# A helical minibinder against ATP synthase subunit delta

Let's begin with an arginine. It sits on a helix of our target, ATP synthase subunit delta, where two aspartates and an isoleucine from a 68-residue minibinder converge on it.

Here is the target: MPNETLARRYATAVFELAREAGKVGGVQHDLHTFTEALAADEDVRKFFRSPVVDRHEKETIVGQAFDKLDPIALHTILLLVRKRRENLVEEIVAQFDILEREARGAQELRVSSARELSKAELDAIVQRLSSAYHTAFDVTQNVDAELIGGVRITMGDKLADGTIAGRLDDIARLLSTN

And here is the starting binder: SEDENDEIDIMLEIFIIIAKAFGDPVLYKKLKKLHKKHQKKVENGEEISFEKEREAALKLFRELLKNN

The two are predicted to dock like this:
Amino acid sequence: MPNETLARRYATAVFELAREAGKVGGVQHDLHTFTEALAADEDVRKFFRSPVVDRHEKETIVGQAFDKLDPIALHTILLLVRKRRENLVEEIVAQFDILEREARGAQELRVSSARELSKAELDAIVQRLSSAYHTAFDVTQNVDAELIGGVRITMGDKLADGTIAGRLDDIARLLSTN
Amino acid sequence: SEDENDEIDIMLEIFIIIAKAFGDPVLYKKLKKLHKKHQKKVENGEEISFEKEREAALKLFRELLKNN
């Protein structure tokens, strides 16, 4: 369990740096480029994890072999070499993927209704949907007088579960006067 | 907390390496000083505001990004 906790600390730090730089997708891609290289070649993986290779020499070789990675990704990997924490790299990337999914999972929620909904009504919809989907929503309201009673709710592209989609419709209609 | 102090330490270590790689000796020295200050606060058991320490690190990182 200490390795999972430490890997999460690295992933959180790297994610914050990538987010500040506006490069979350690019850093994610480059971290996967590295771990895929380890998965593809046992000799590369053994070299990276070897405790007998001098750390400075390993940093130089890894830095040259992966010099096209974004600096945030590359220098995270080199920090792991410096700290003798090479074993964490796959878990760090897995935790980074979780953070990226969570950040992207905060989805647009468009609520269209025949009449303007109150803040309390919108908050109730958001709270119920957030609970049902474990997802944060950024709500936008649109009034469409051509709707004949009821509420239309559109979620970005996150929803793929038919049973959850049915519950979404039920929640929307429950909050509607019609 | 100990996890928040570790997060700040990791961020600063990554920033220092990046500043060295970009060849920015002024920011490299500023980041090393900030890192040492943070480490001493942790060692001495001083009360640390995570938000303030994190923002100080990010201010230097923004400056590094503007320069490069």

That arginine is target Arg9, part of a helical surface that mixes charged and hydrophobic side chains. The binder meets it with helices 1 and 3. Every structure and binding outcome we discuss is a prediction from a modelled interface, with nothing measured.

## 1. D6R

If we make D6R, predicted binding is compromised relative to the start. Asp6, on binder helix 1, lies against target Arg9 and forms a salt bridge with it. The mutant cannot be placed reliably, so repulsion between the two arginines is only an inference. We keep the aspartate.

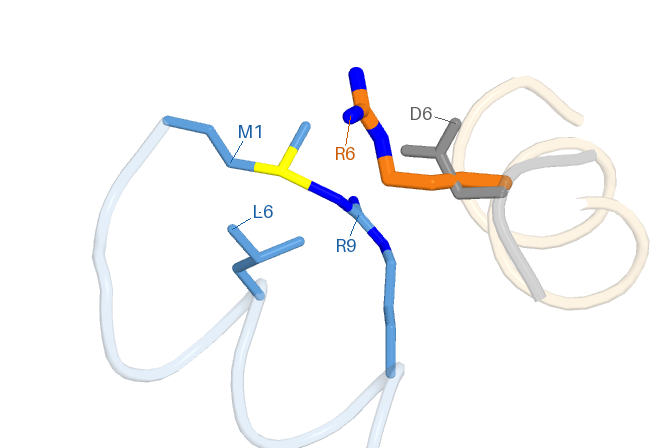
D6R with target Met1, Leu6 and Arg9, showing the old side chain in gray, the new one in orange and target residues in blue. In every panel, a dashed line is a polar contact in that particular model; the text goes by what most predictions agree on, which may be fewer bonds.

## 2. F15L

Carrying F15L, the modelled complex appears far more stable than the best design so far. Both side chains reach from binder helix 1 to target Leu17, but with leucine in place, binder Met11 touches that residue too. Perhaps removing the bulky ring lets the neighbors settle together. We carry F15L forward.

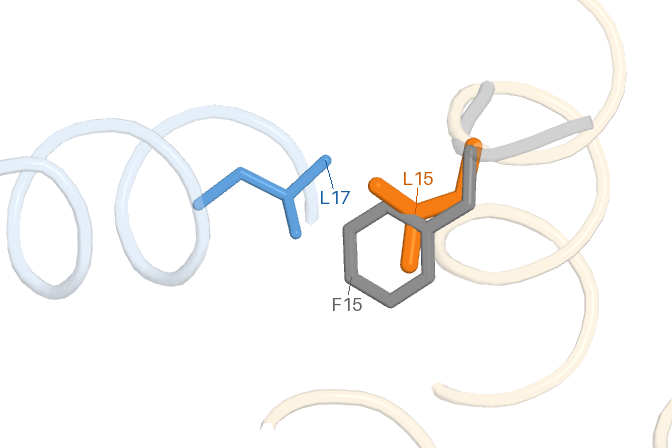
F15L beside target Leu17.

## 3. L58H

For this target, the L58H mutant is predicted to be a worse binder than the best design so far. Leu58, on binder helix 3, rests against target Glu20. Histidine keeps that contact and adds target Glu16, so the contacts alone don't explain the loss. Leucine stays.

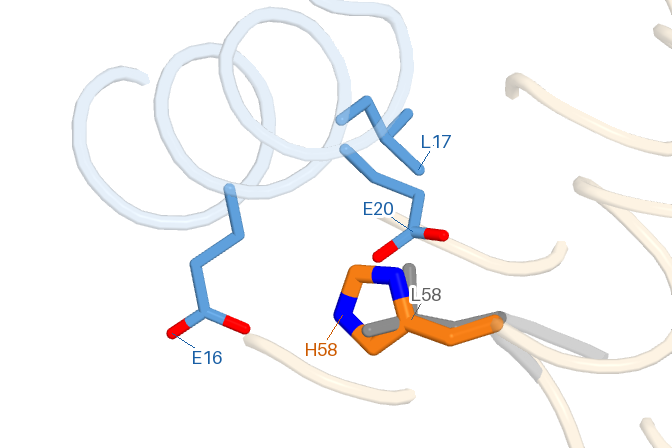
L58H with target Glu16, Leu17 and Glu20.

## 4. I18V

It seems from the prediction that I18V binds less strongly than the best design so far. On binder helix 1, Ile18 touches target Pro71, Ile72 and His75. Valine is one carbon smaller and no longer reaches Ile72, which probably loosens the hydrophobic packing. We keep isoleucine.

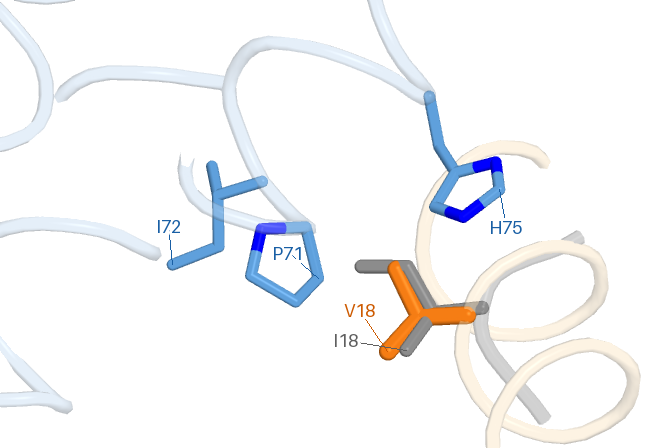
I18V with target Pro71, Ile72 and His75.

## 5. A21L

Versus the best design so far, A21L is predicted to bind far worse. Either residue on binder helix 1 contacts target His75, and the mutant even adds packing between binder Asp3 and target Arg9. Leucine may be too bulky here, though the contacts don't show that. Alanine stays.

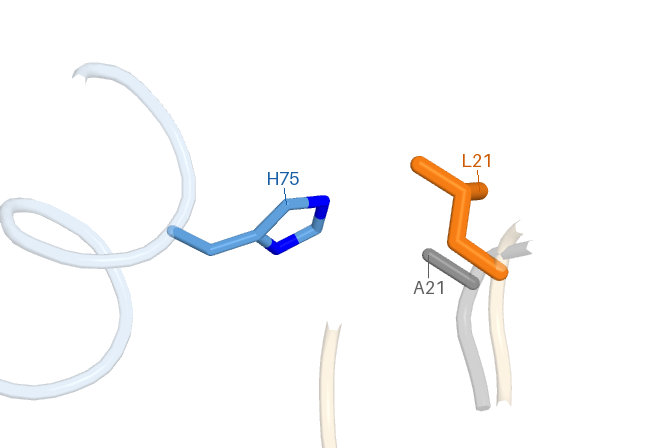
A21L beside target His75.

## 6. E13A

If we make E13A, binding is expected to suffer badly. Glu13, on binder helix 1, leans on target Leu79 and forms a salt bridge with target Lys83. Alanine retains only the Leu79 contact, suggesting that the charge pair matters a good deal. We keep glutamate.

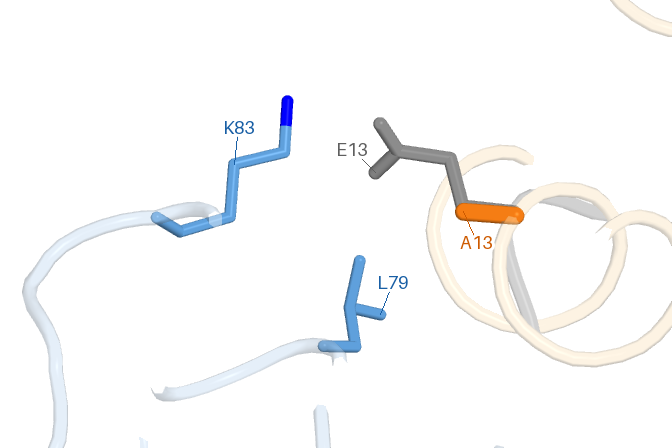
E13A with target Leu79 and Lys83.

## 7. I10Y

With I10Y, the modelled complex appears far less stable than the best design so far. Ile10, on binder helix 1, nestles among target Arg9, Tyr10 and Ala13. The new tyrosine trades Ala13 for target Leu6, so its large ring probably cannot sit where isoleucine does. We leave it behind.

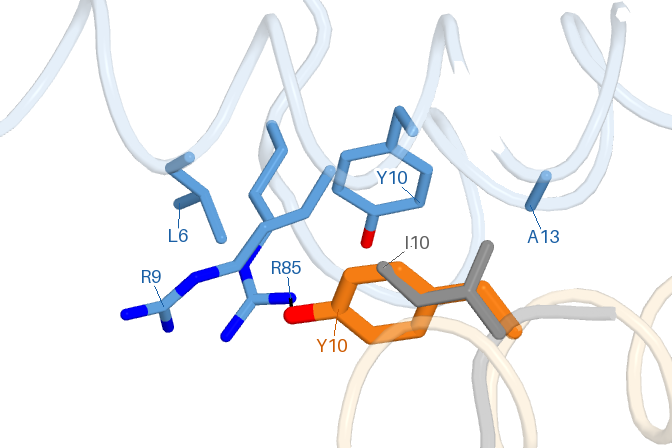
I10Y with target Leu6, Arg9, Tyr10, Ala13 and Arg85.

## 8. R62N

Against this target, R62N is computed to be a far worse binder than the best design so far. Arg62, on binder helix 3, lies along target Glu20 and pairs with its charge. Asparagine still touches Glu20 and makes a hydrogen bond, apparently a poor replacement for the salt bridge. Arginine stays.

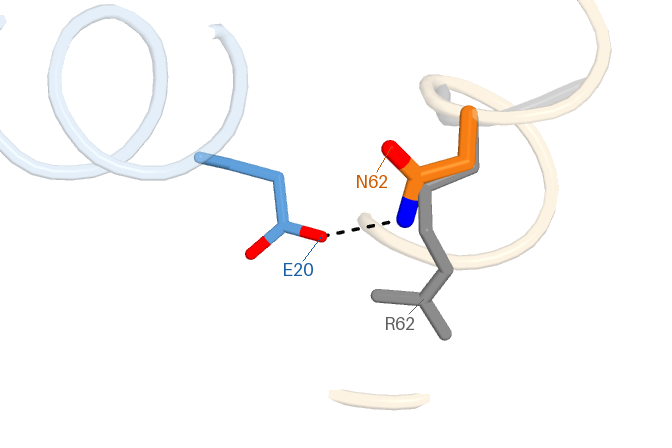
R62N beside target Glu20.

## 9. I10V and L15M

The mutant with I10V and L15M seems, as modelled, to bind far less strongly than the best design so far. Both substitutions lie on binder helix 1. Valine keeps target Tyr10 and Ala13 but loses Arg9, while methionine still meets target Leu17. Elsewhere, binder Phe61 loses touch with target Ala21. Looser packing is a plausible cause, but we can't assign it to either substitution, and we keep neither.

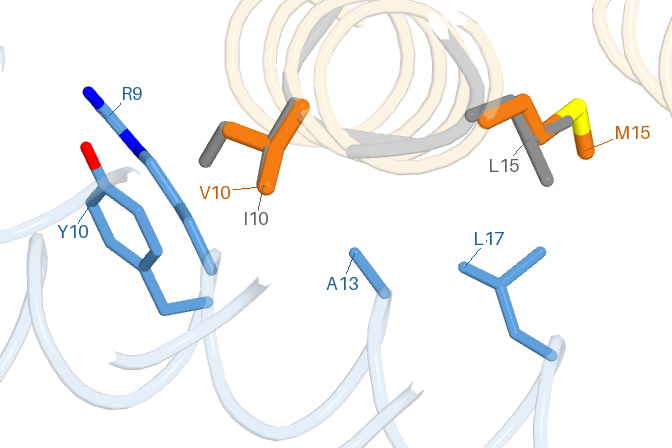
I10V and L15M with target Arg9, Tyr10, Ala13 and Leu17.

## 10. M11A

Compared with the best design so far, M11A is predicted to bind far worse. Met11 stretches from binder helix 1 across target Ala13, Glu16 and Leu17. Alanine touches only Leu17, probably leaving a gap that the long, flexible methionine fills. Methionine stays.

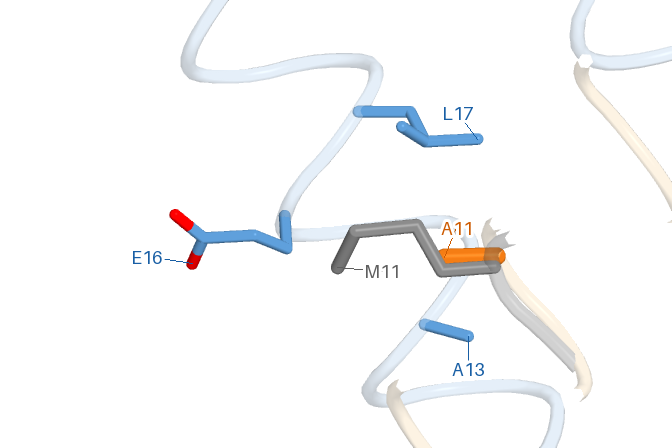
M11A with target Ala13, Glu16 and Leu17.

## 11. D3E and R54K

If we make D3E and R54K together, predicted binding improves on the best design so far. On binder helix 1, Asp3 forms a salt bridge with target Arg9; the longer glutamate pairs with target Arg8 instead, while resting against Arg9. On binder helix 3, Lys54 preserves the arginine's salt bridge to target Glu16 without its close approach to the positive target Arg19. Either substitution could be helping, and both go forward.

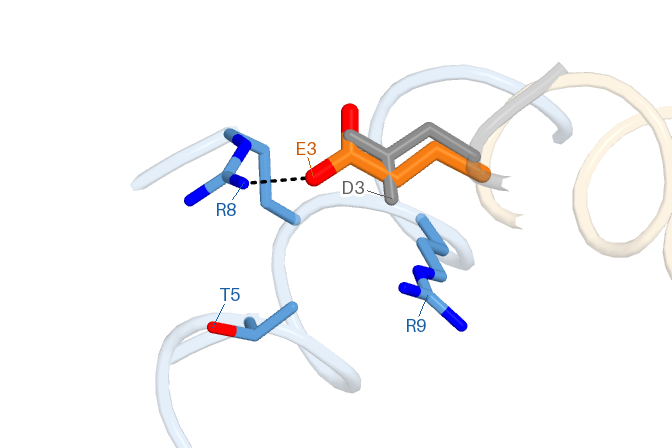
D3E with target Thr5, Arg8 and Arg9.

## 12. E7I

Carrying E7I, the modelled complex appears more stable than the best design so far. Glu7, on binder helix 1, touches target Thr12 and Ala13 but sits near another negative charge, target Glu16. Isoleucine keeps both contacts, adds target Arg9 and removes the likely repulsion, which may explain the gain. Meanwhile, binder Lys54 gains packing against Glu16, although it also comes close to target Arg19. We carry E7I forward.

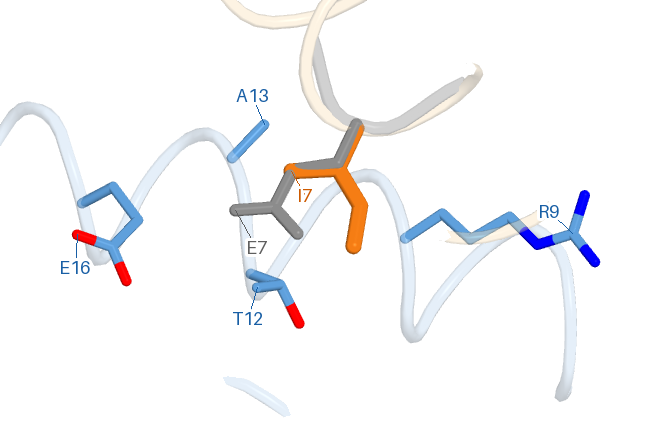
E7I with target Arg9, Thr12, Ala13 and Glu16.

## 13. I17K

For this target, I17K is predicted to be about as good a binder as the best design so far. Ile17, on binder helix 1, contacts target His75, Leu79 and Arg82. Lysine keeps the first two, adds target Leu78 and forms a salt bridge with target Glu59, but brings a positive charge near Arg82. Those effects may cancel. We stay with isoleucine.

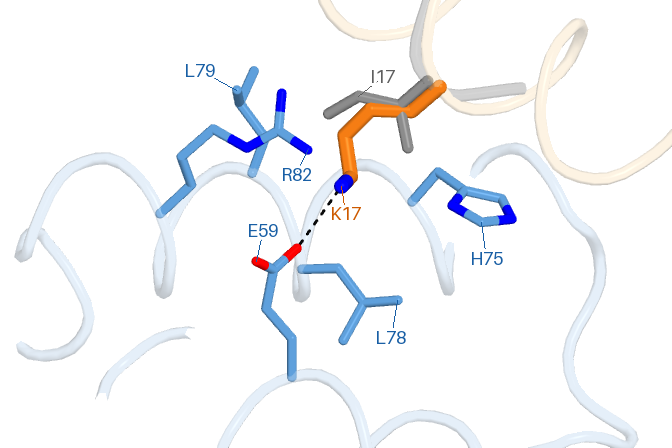
I17K with target Glu59, His75, Leu78, Leu79 and Arg82.

## 14. M11N and E13W

With M11N and E13W, both on binder helix 1, the modelled mutant seems to bind far less strongly than the best design so far. Asparagine keeps target Ala13 and Leu17 but loses Glu16. Tryptophan lies against target Leu79 and Lys83 but cannot supply the salt bridge. Elsewhere, binder Ile14 parts from target Thr76, and binder Lys54 loses both its packing and its salt bridge with Glu16. This echoes the alanine mutants at these positions, though we can't separate the two effects here. We keep neither substitution.

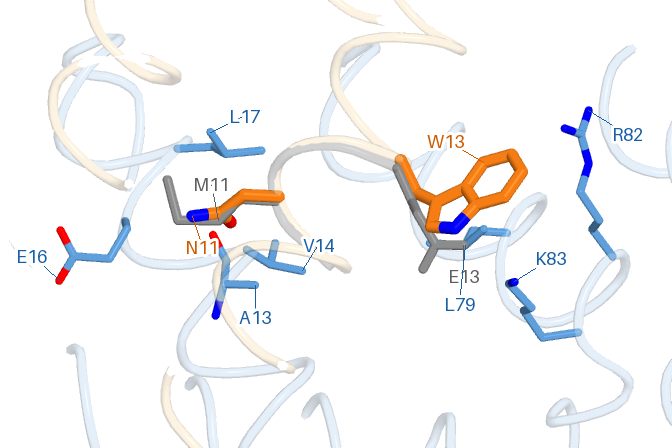
M11N and E13W with target Ala13, Val14, Glu16, Leu17, Leu79, Arg82 and Lys83.

## 15. E3N

Versus the best design so far, E3N is expected to bind about equally well. On binder helix 1, glutamate's salt bridge to target Arg8 and packing against target Arg9 give way to a hydrogen bond with Arg9. A charge therefore seems optional at this position. Glutamate stays.

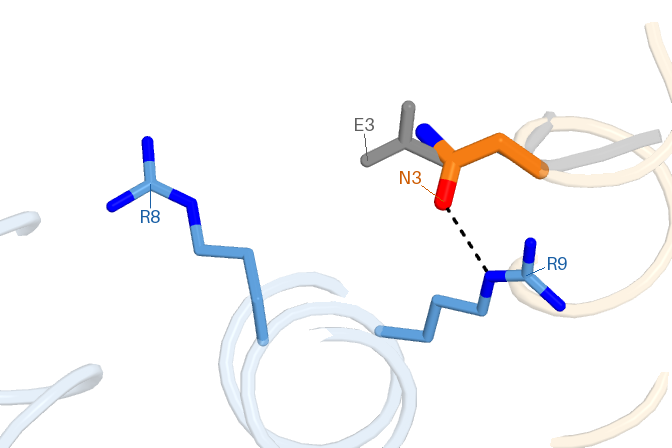
E3N with target Arg8 and Arg9.

## What this target wants

The best design overall carries D3E, E7I, F15L and R54K. Its interface is modelled with confidence, and it is predicted to bind far better than the start.

Here is its sequence: SEEENDIIDIMLEILIIIAKAFGDPVLYKKLKKLHKKHQKKVENGEEISFEKEKEAALKLFRELLKNN

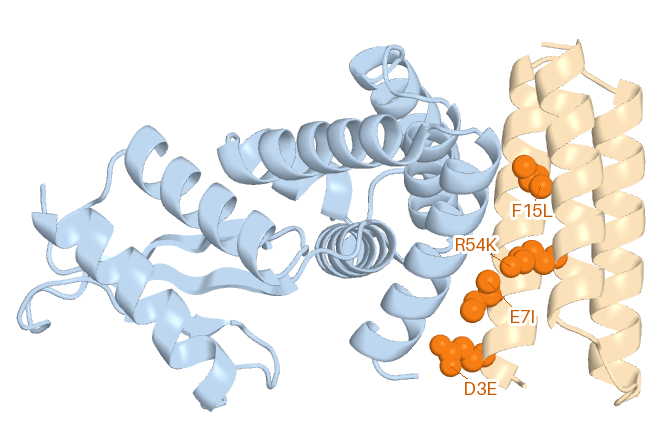
The whole final complex, with the target in pale blue, the binder in pale orange and side chains that differ from the start as orange spheres.

So what do the predictions favor? First, they favor a hydrophobic face on binder helix 1, with side chains of well-matched size. Ile7 and Ile10 cover target Arg9 and Ala13, Met11 and Leu15 meet target Leu17, Ile18 reaches target Ile72, and a small Ala21 sits by target His75. On binder helix 3, leucine is preferred to histidine at position 58.

Second, they favor complementary charges: binder Asp6 with target Arg9, binder Glu13 with target Lys83, and binder Arg62 with target Glu20. Binder Lys54 also pairs with target Glu16, though its contribution is never isolated. There is some freedom at binder position 3, which accepts asparagine, and at 17, which accepts lysine.

Finally, the predictions advise against giving up the binder's charges at 6, 13 and 62, placing an acid at 7, shortening the side chains at 11 and 18, or adding bulk at 10, 15 and 21.